User: What is the target, and where does the binder sit on it?

Expert: It is an HTH arsR-type domain-containing protein, and the binder is an 80-residue minibinder. The site is a largely hydrophobic helical surface, formed by a stretch near the start of the target's sequence and another near its end. The binder lays its strands and loops across both.

User: These are the starting sequences.

Target: MVTYRTDAAWVALADGTRRAIVERLAHGPSAVGELARDLPISRPAVSQHLKVLKSAGLVRDRAAGTRRVYQLDPAGLQALRTDLDRFWTQALVGYAQTIDEMNEGAP

Binder: MKKIDIFFAEVEGYLFLVLVGETEDYLFFFPLYIPEGNIYEVIFDKKKGSLRFKALSKKNIKNAEEIAKKIVKNYLKKLQ

This is the structural model for those sequences.
């Protein structure tokens, strides 16, 4: 129960284009047209990627006149940060065990 | 250990998030299997040019060592 929404977020970020979209949105909200201009992909492709990102909880949108403006979703980003901190802690535990093994005379 | 990289890798249908750490003599790779959360450790000895594998989780995917080493070998080729 605790982890399945975060799993969707990591799967969404496996795609390089979706990572590029998220990176661009880190600099501020943007509409589809602006994203398409800044990325080497079509407006329909940007729209499809944003749909996946929104479903994964990483972006949200709002109406601004006749346009939809997308931005990063703080809750989704916080969940990813928490997961990444957990992964790094697990890595450090493994590293520490390996260093101990090397010092105990393992070849 | 200094964290120097993070990247995604997909091998044989398995998706990983990989953290890379560096010490004077080694590169440490920690492939994390998504979505199950299995974590591995592959150590590249810079002097010997050898790889060493360790599973850090109780559950493991089939052929984890082969897959994890393949990820690392592909990464190291890009550094040439």
């Amino acid at each position: 129960m605790v982890t399945y929404r975060t799993d969707a977020a990591w799967v969404a970020l496996a795609d390089g284009t979706r990572r590029a979209i998220v990176e661009r949105l880190a600099h501020g909200p943007s509409a589809v047209g602006e994203l398409a201009r800044d990325l080497p992909i079509s407006r329909p492709a940007v729209s499809q990627h944003l749909k996946v990102l929104k479903s994964a909880g990483l972006v949200r949108d709002r109406a601004a006149g006749t346009r939809r403006v997308y931005q990063l979703d703080p809750a989704g980003l916080q969940a990813l940060r928490t997961d990444l901190d957990r992964f790094w802690t697990q890595a450090l535990v493994g590293y520490a065990q390996t260093i101990d093994e090397m010092n105990e005379g393992a070849p | 250990m200094k964290k120097i990289d993070i990247f995604f890798a997909e091998v044989e249908g398995y998706l990983f998030l990989v953290l890379v750490g560096e010490t004077e003599d080694y590169l440490f790779f920690f492939p994390l299997y998504i979505p199950e959360g299995n974590i591995y450790e592959v150590i590249f000895d810079k002097k010997k040019g050898s790889l060493r594998f360790k599973a850090l989780s109780k559950k493991n995917i089939k052929n984890a060592e082969e897959i994890a080493k393949k990820i690392v070998k592909n990464y190291l080729k890009k550094l040439q």

What kind of evidence is there?

Expert: All structures and binding effects here are computed, not measured.

User: What does K3L do in the first trial?

Expert: It ranks higher than the starting design and is carried forward. In the binder's first strand, Lys3 lies against the target's Trp88, and leucine keeps that contact. An uncharged, hydrophobic side chain probably suits the indole ring better.

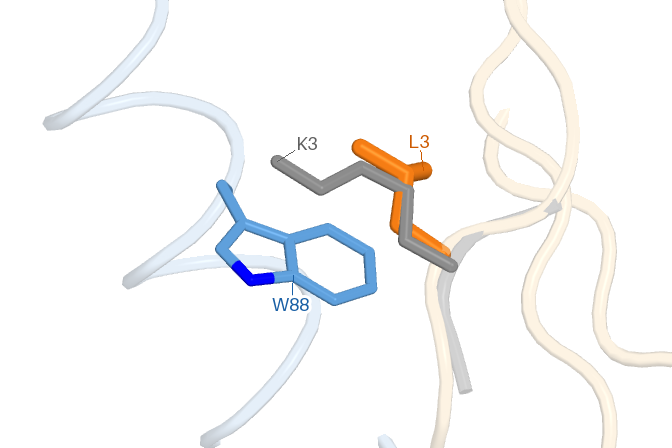
K3L beside the target's Trp88, with the old side chain gray, the new one orange and target residues blue. Each close-up shows one of several predicted models, with close polar atoms joined by dashes; the text follows the consensus of the predictions, so the two can differ.

User: And I39L?

Expert: Predicted binding is unchanged from the best design so far, so Ile39 stays. This binder loop residue touches the target's Phe87 and Gln90, while leucine reaches only Gln90. The lost aromatic contact seems to cost little.

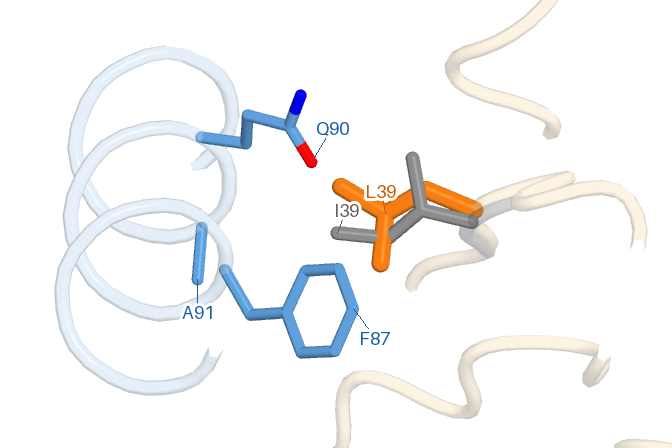
I39L with the target's Phe87, Gln90 and Ala91.

User: How does E41M fare?

Expert: It ranks about the same and is not kept. Glu41, in the binder's fourth strand, hydrogen bonds to the target's Thr98. Methionine instead rests against Gly94 and Thr98, while the binder's Ile43 loses touch with Thr98. The new nonpolar contact may offset those losses.

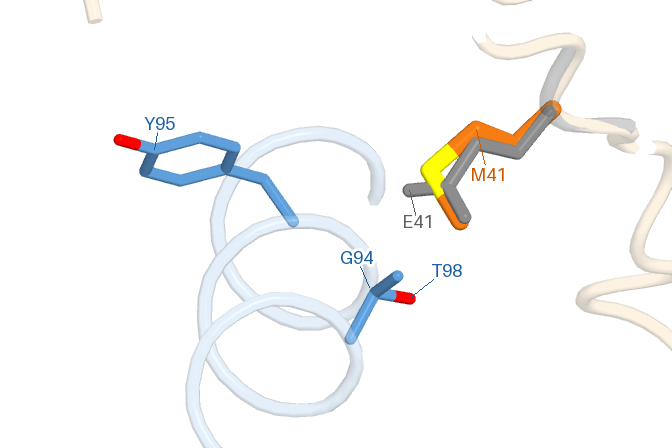
E41M with the target's Gly94, Tyr95 and Thr98.

User: What about L15P?

Expert: The modelled interface improves, and Pro15 joins Leu3 in the best design so far. Leu15, in the second strand, touches the target's Val11 and Ala14, whereas proline keeps only Ala14. The binder's Ile34 gains contact with both, although its Phe8 loses Ala14. A smaller residue may let the neighboring loop settle against this helix.

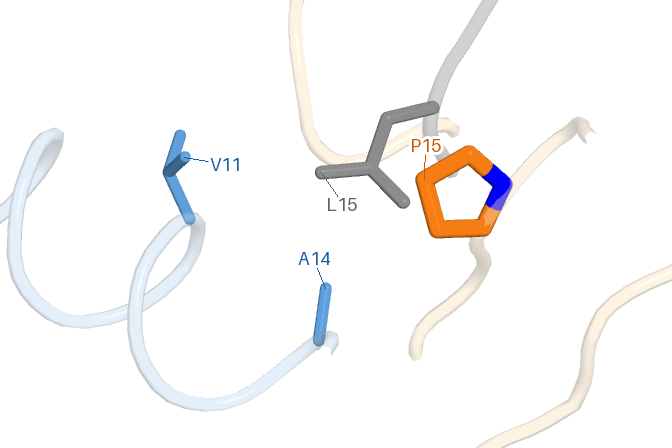
L15P with the target's Val11 and Ala14.

User: What happens with L3I?

Expert: It ranks far lower, so Leu3 stays. Isoleucine still meets the target's Trp88. Elsewhere, the binder's Phe8, Phe30 and Ile39 gain contacts, and its Ile34 loses Ala14. These shifts do not explain so large a drop, though branching next to the backbone may fit poorly here.

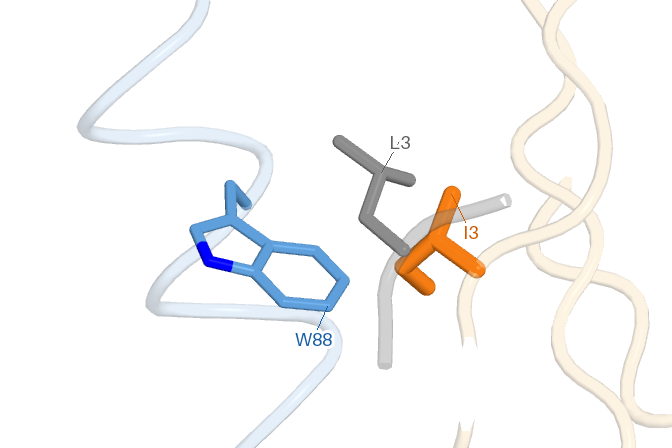
L3I beside the target's Trp88.

User: Does K54R change anything?

Expert: The ranking holds about level, and lysine is retained. Lys54, in the fifth strand, hydrogen bonds to the target's Thr98 and forms a salt bridge with Glu101. Arginine does both and adds a hydrogen bond to the backbone of Gly94, while the binder's Glu41 loses some contact with Thr98. The extra bond brings no evident net gain.

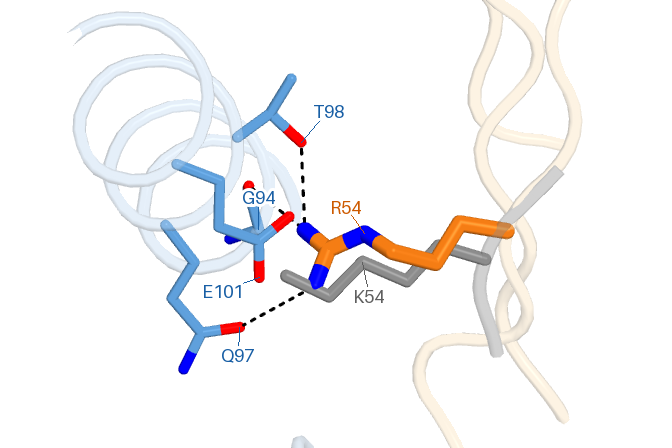
K54R with the target's Gly94, Gln97, Thr98 and Glu101.

User: And K54I at the same position?

Expert: Predicted binding is again essentially unchanged, and Lys54 stays. Isoleucine gives up the hydrogen bond and salt bridge and simply leans on the target's Thr98. A positive charge here appears to be optional.

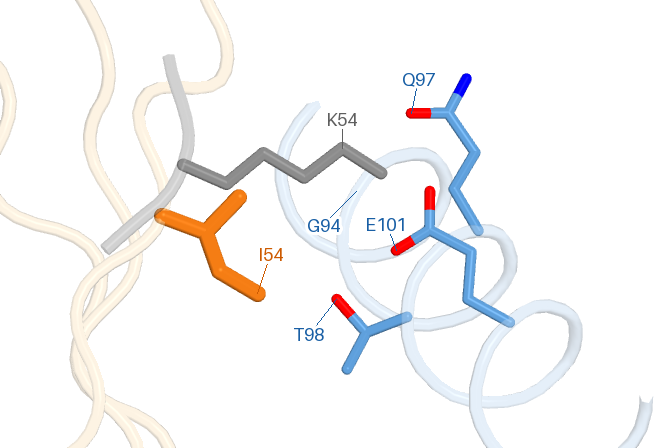
K54I with the target's Gly94, Gln97, Thr98 and Glu101.

User: What does R52N do?

Expert: It makes no appreciable difference to the ranking and is set aside. Arg52, also in the fifth strand, pairs with the target's Glu101, whereas asparagine makes no lasting contact. The salt bridge may be worth little because Lys54 also pairs with that glutamate.

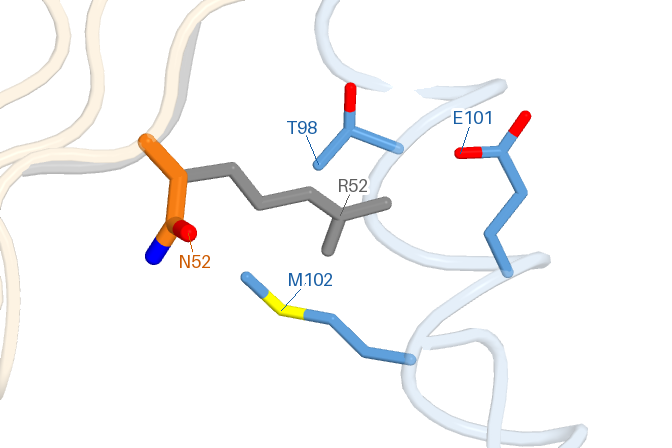
R52N with the target's Thr98, Glu101 and Met102.

User: How about F8Y?

Expert: This mutation is predicted to diminish binding, so Phe8 remains. From the first strand, it nestles against the target's Trp10, Leu13 and Arg19. Tyrosine keeps these contacts and adds Ala14, which the binder's Pro15 loses. Its hydroxyl may crowd this spot or be costly to bury.

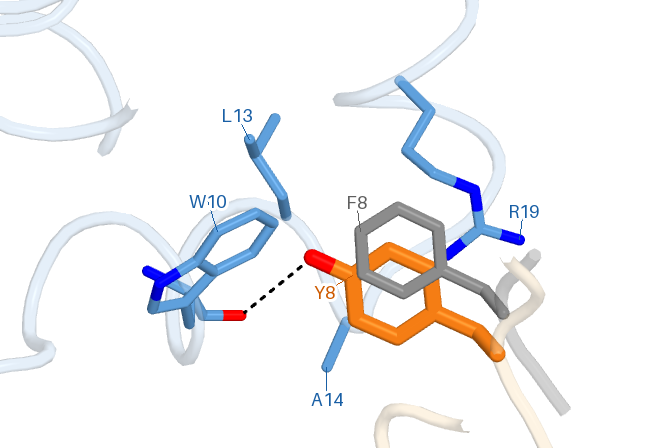
F8Y with the target's Trp10, Leu13, Ala14 and Arg19.

User: What comes of L32R?

Expert: It is predicted to boost binding and enters the best design so far. Leu32, in the third strand, lies against the target's Phe87. Arginine preserves that contact and adds a salt bridge to Asp83, a likely source of the gain, since its long side chain can cover a ring and still reach an acid. The binder's Phe8 also regains Ala14, while its Glu41 loses some contact with Thr98.

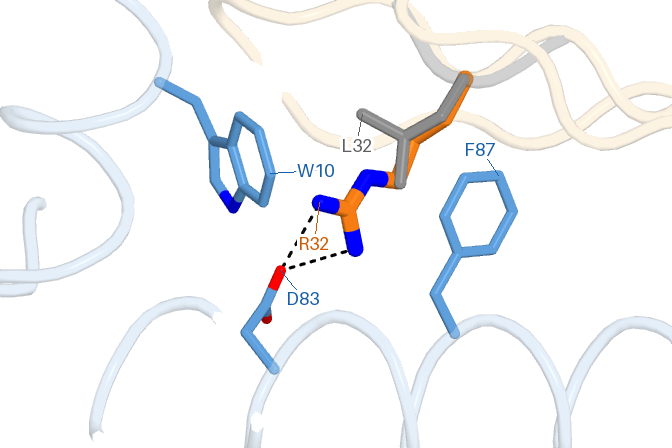
L32R with the target's Trp10, Asp83 and Phe87.

User: What does L3I do with Arg32 in place?

Expert: The modelled interface deteriorates, though less sharply than before, and Leu3 is kept. Isoleucine still touches the target's Trp88, but the binder's Met1 loses Trp88 and Leu92, and its Phe30 loses Phe87. Both isoleucine trials suggest that shape matters here as well as hydrophobicity.

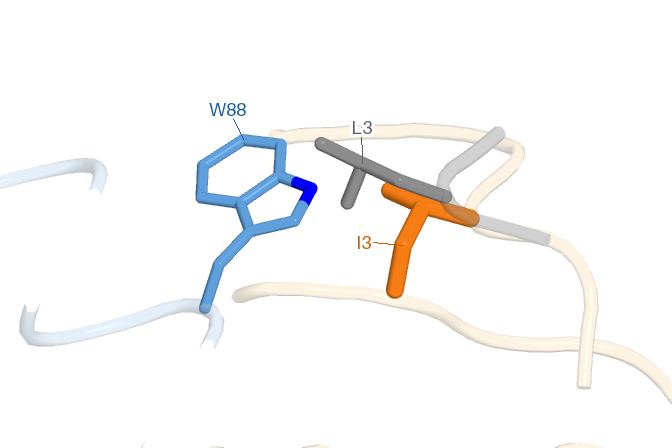
L3I in the Arg32 design, beside the target's Trp88.

User: And P15A?

Expert: It ranks about level, so Pro15 stays. In this design, proline only grazes the target's Ala14, as does alanine. The binder's Pro35 gains contact with Val11, and its Arg52 loses the salt bridge to Glu101. The earlier benefit may therefore come from removing leucine's bulk more than from proline's ring.

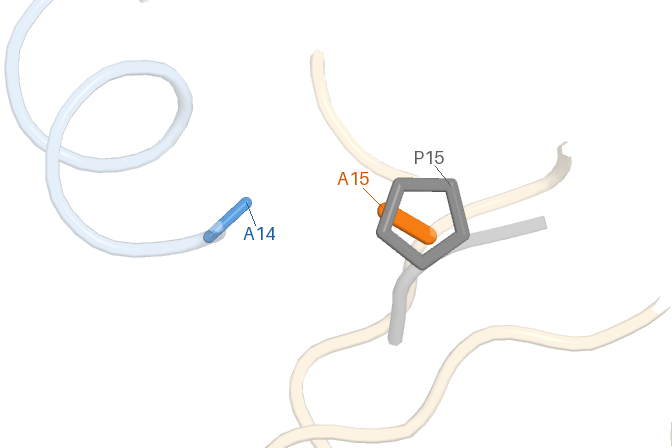
P15A beside the target's Ala14.

User: What is the effect of L19M?

Expert: Predicted binding is about the same, and leucine is retained. Leu19, in the second strand, sits against the target's Phe87 and Trp88. Methionine touches both and extends to Leu84, so either hydrophobic side chain seems adequate.

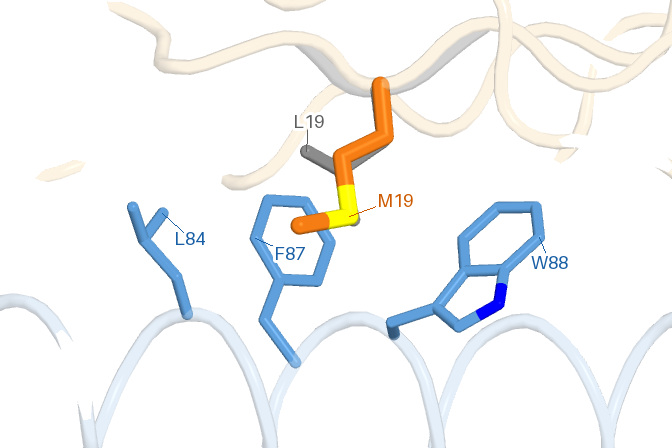
L19M with the target's Leu84, Phe87 and Trp88.

User: What about K2Y?

Expert: The ranking hardly moves, and Lys2 stays. Either side chain at this first-strand position only brushes the target's Trp88, so an aromatic ring probably has little to work with.

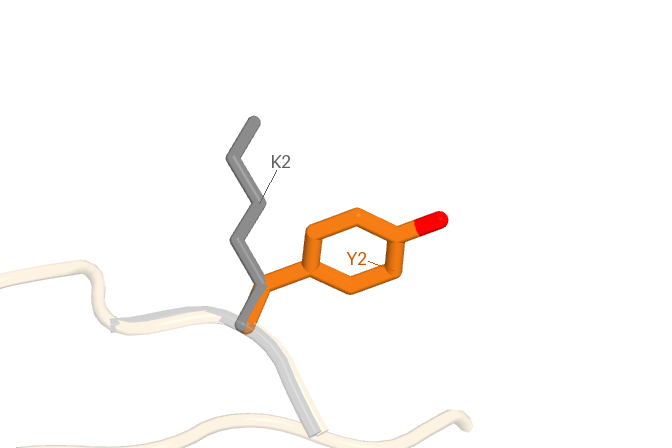
K2Y, with no target residue near enough to be drawn.

User: How does E41A fare?

Expert: It is expected to hurt binding and is dropped. Alanine loses Glu41's hydrogen bond to the target's Thr98 and makes no stable contact in return. The binder's Lys54 also loses its hydrogen bond to Thr98, and its Arg52 the salt bridge to Glu101. Since methionine is tolerated earlier, reaching the target may matter more than charge.

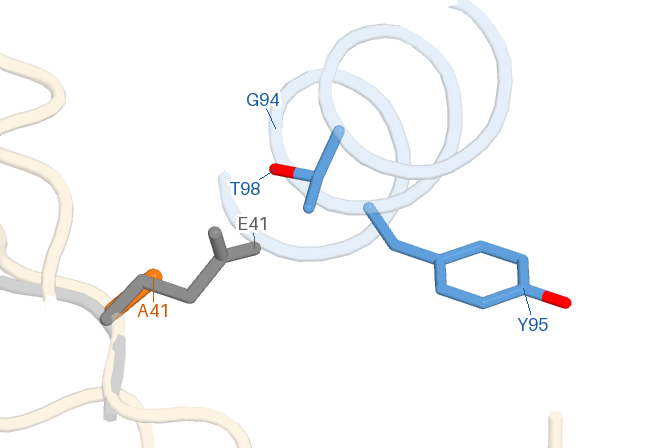
E41A with the target's Gly94, Tyr95 and Thr98.

User: And R32Q?

Expert: Predicted binding is greatly reduced, so Arg32 stays. Glutamine forfeits the salt bridge to the target's Asp83 and only skims Phe87. It seems to offer neither arginine's charge pairing nor the ring contact that arginine and leucine share.

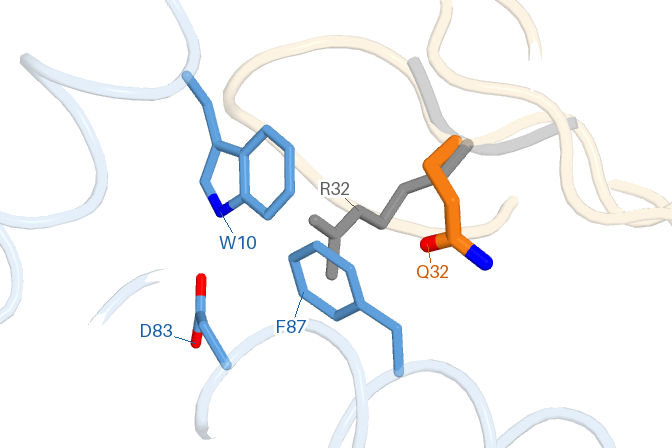
R32Q with the target's Trp10, Asp83 and Phe87.

User: Which design is best overall?

Expert: The one carrying K3L/L15P/L32R. It ranks far higher than the starting design, and its interface is predicted with confidence.

Final sequence: MKLIDIFFAEVEGYPFLVLVGETEDYLFFFPRYIPEGNIYEVIFDKKKGSLRFKALSKKNIKNAEEIAKKIVKNYLKKLQ

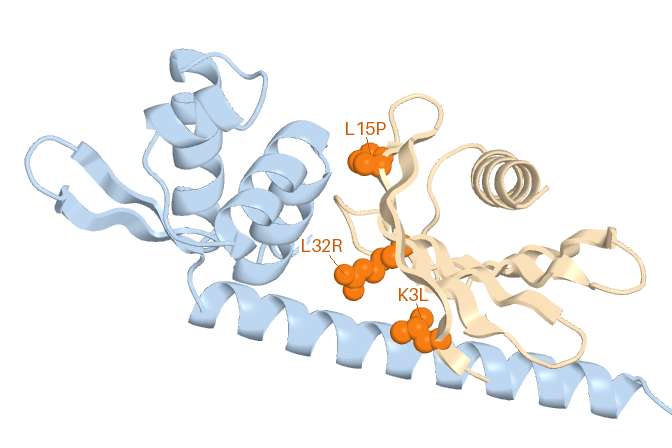
The final complex, with the target pale blue, the binder pale orange and the side chains that differ from the start as orange spheres.

User: What does this target want from a binder?

Expert: The predictions favor hydrophobic cover for the target's Trp10, Phe87, Trp88 and Tyr95. On the binder, that means leucine at position 3, phenylalanine at 8, and leucine or methionine at 19. Met1, Leu17, Phe28, Phe30 and Ile34 also line this surface, though no trial changes them.

They also favor arginine at binder position 32, spanning the target's Phe87 and Asp83, a small residue such as proline or alanine at 15, and a side chain long enough to reach Thr98 at 41, such as glutamate or methionine. Positions 2, 39, 52 and 54 tolerate the individual changes tried, and neither salt bridge to Glu101 seems essential on its own.

The choices to avoid, according to the predictions, are isoleucine at 3 and glutamine at 32 above all, along with tyrosine at 8 and alanine at 41.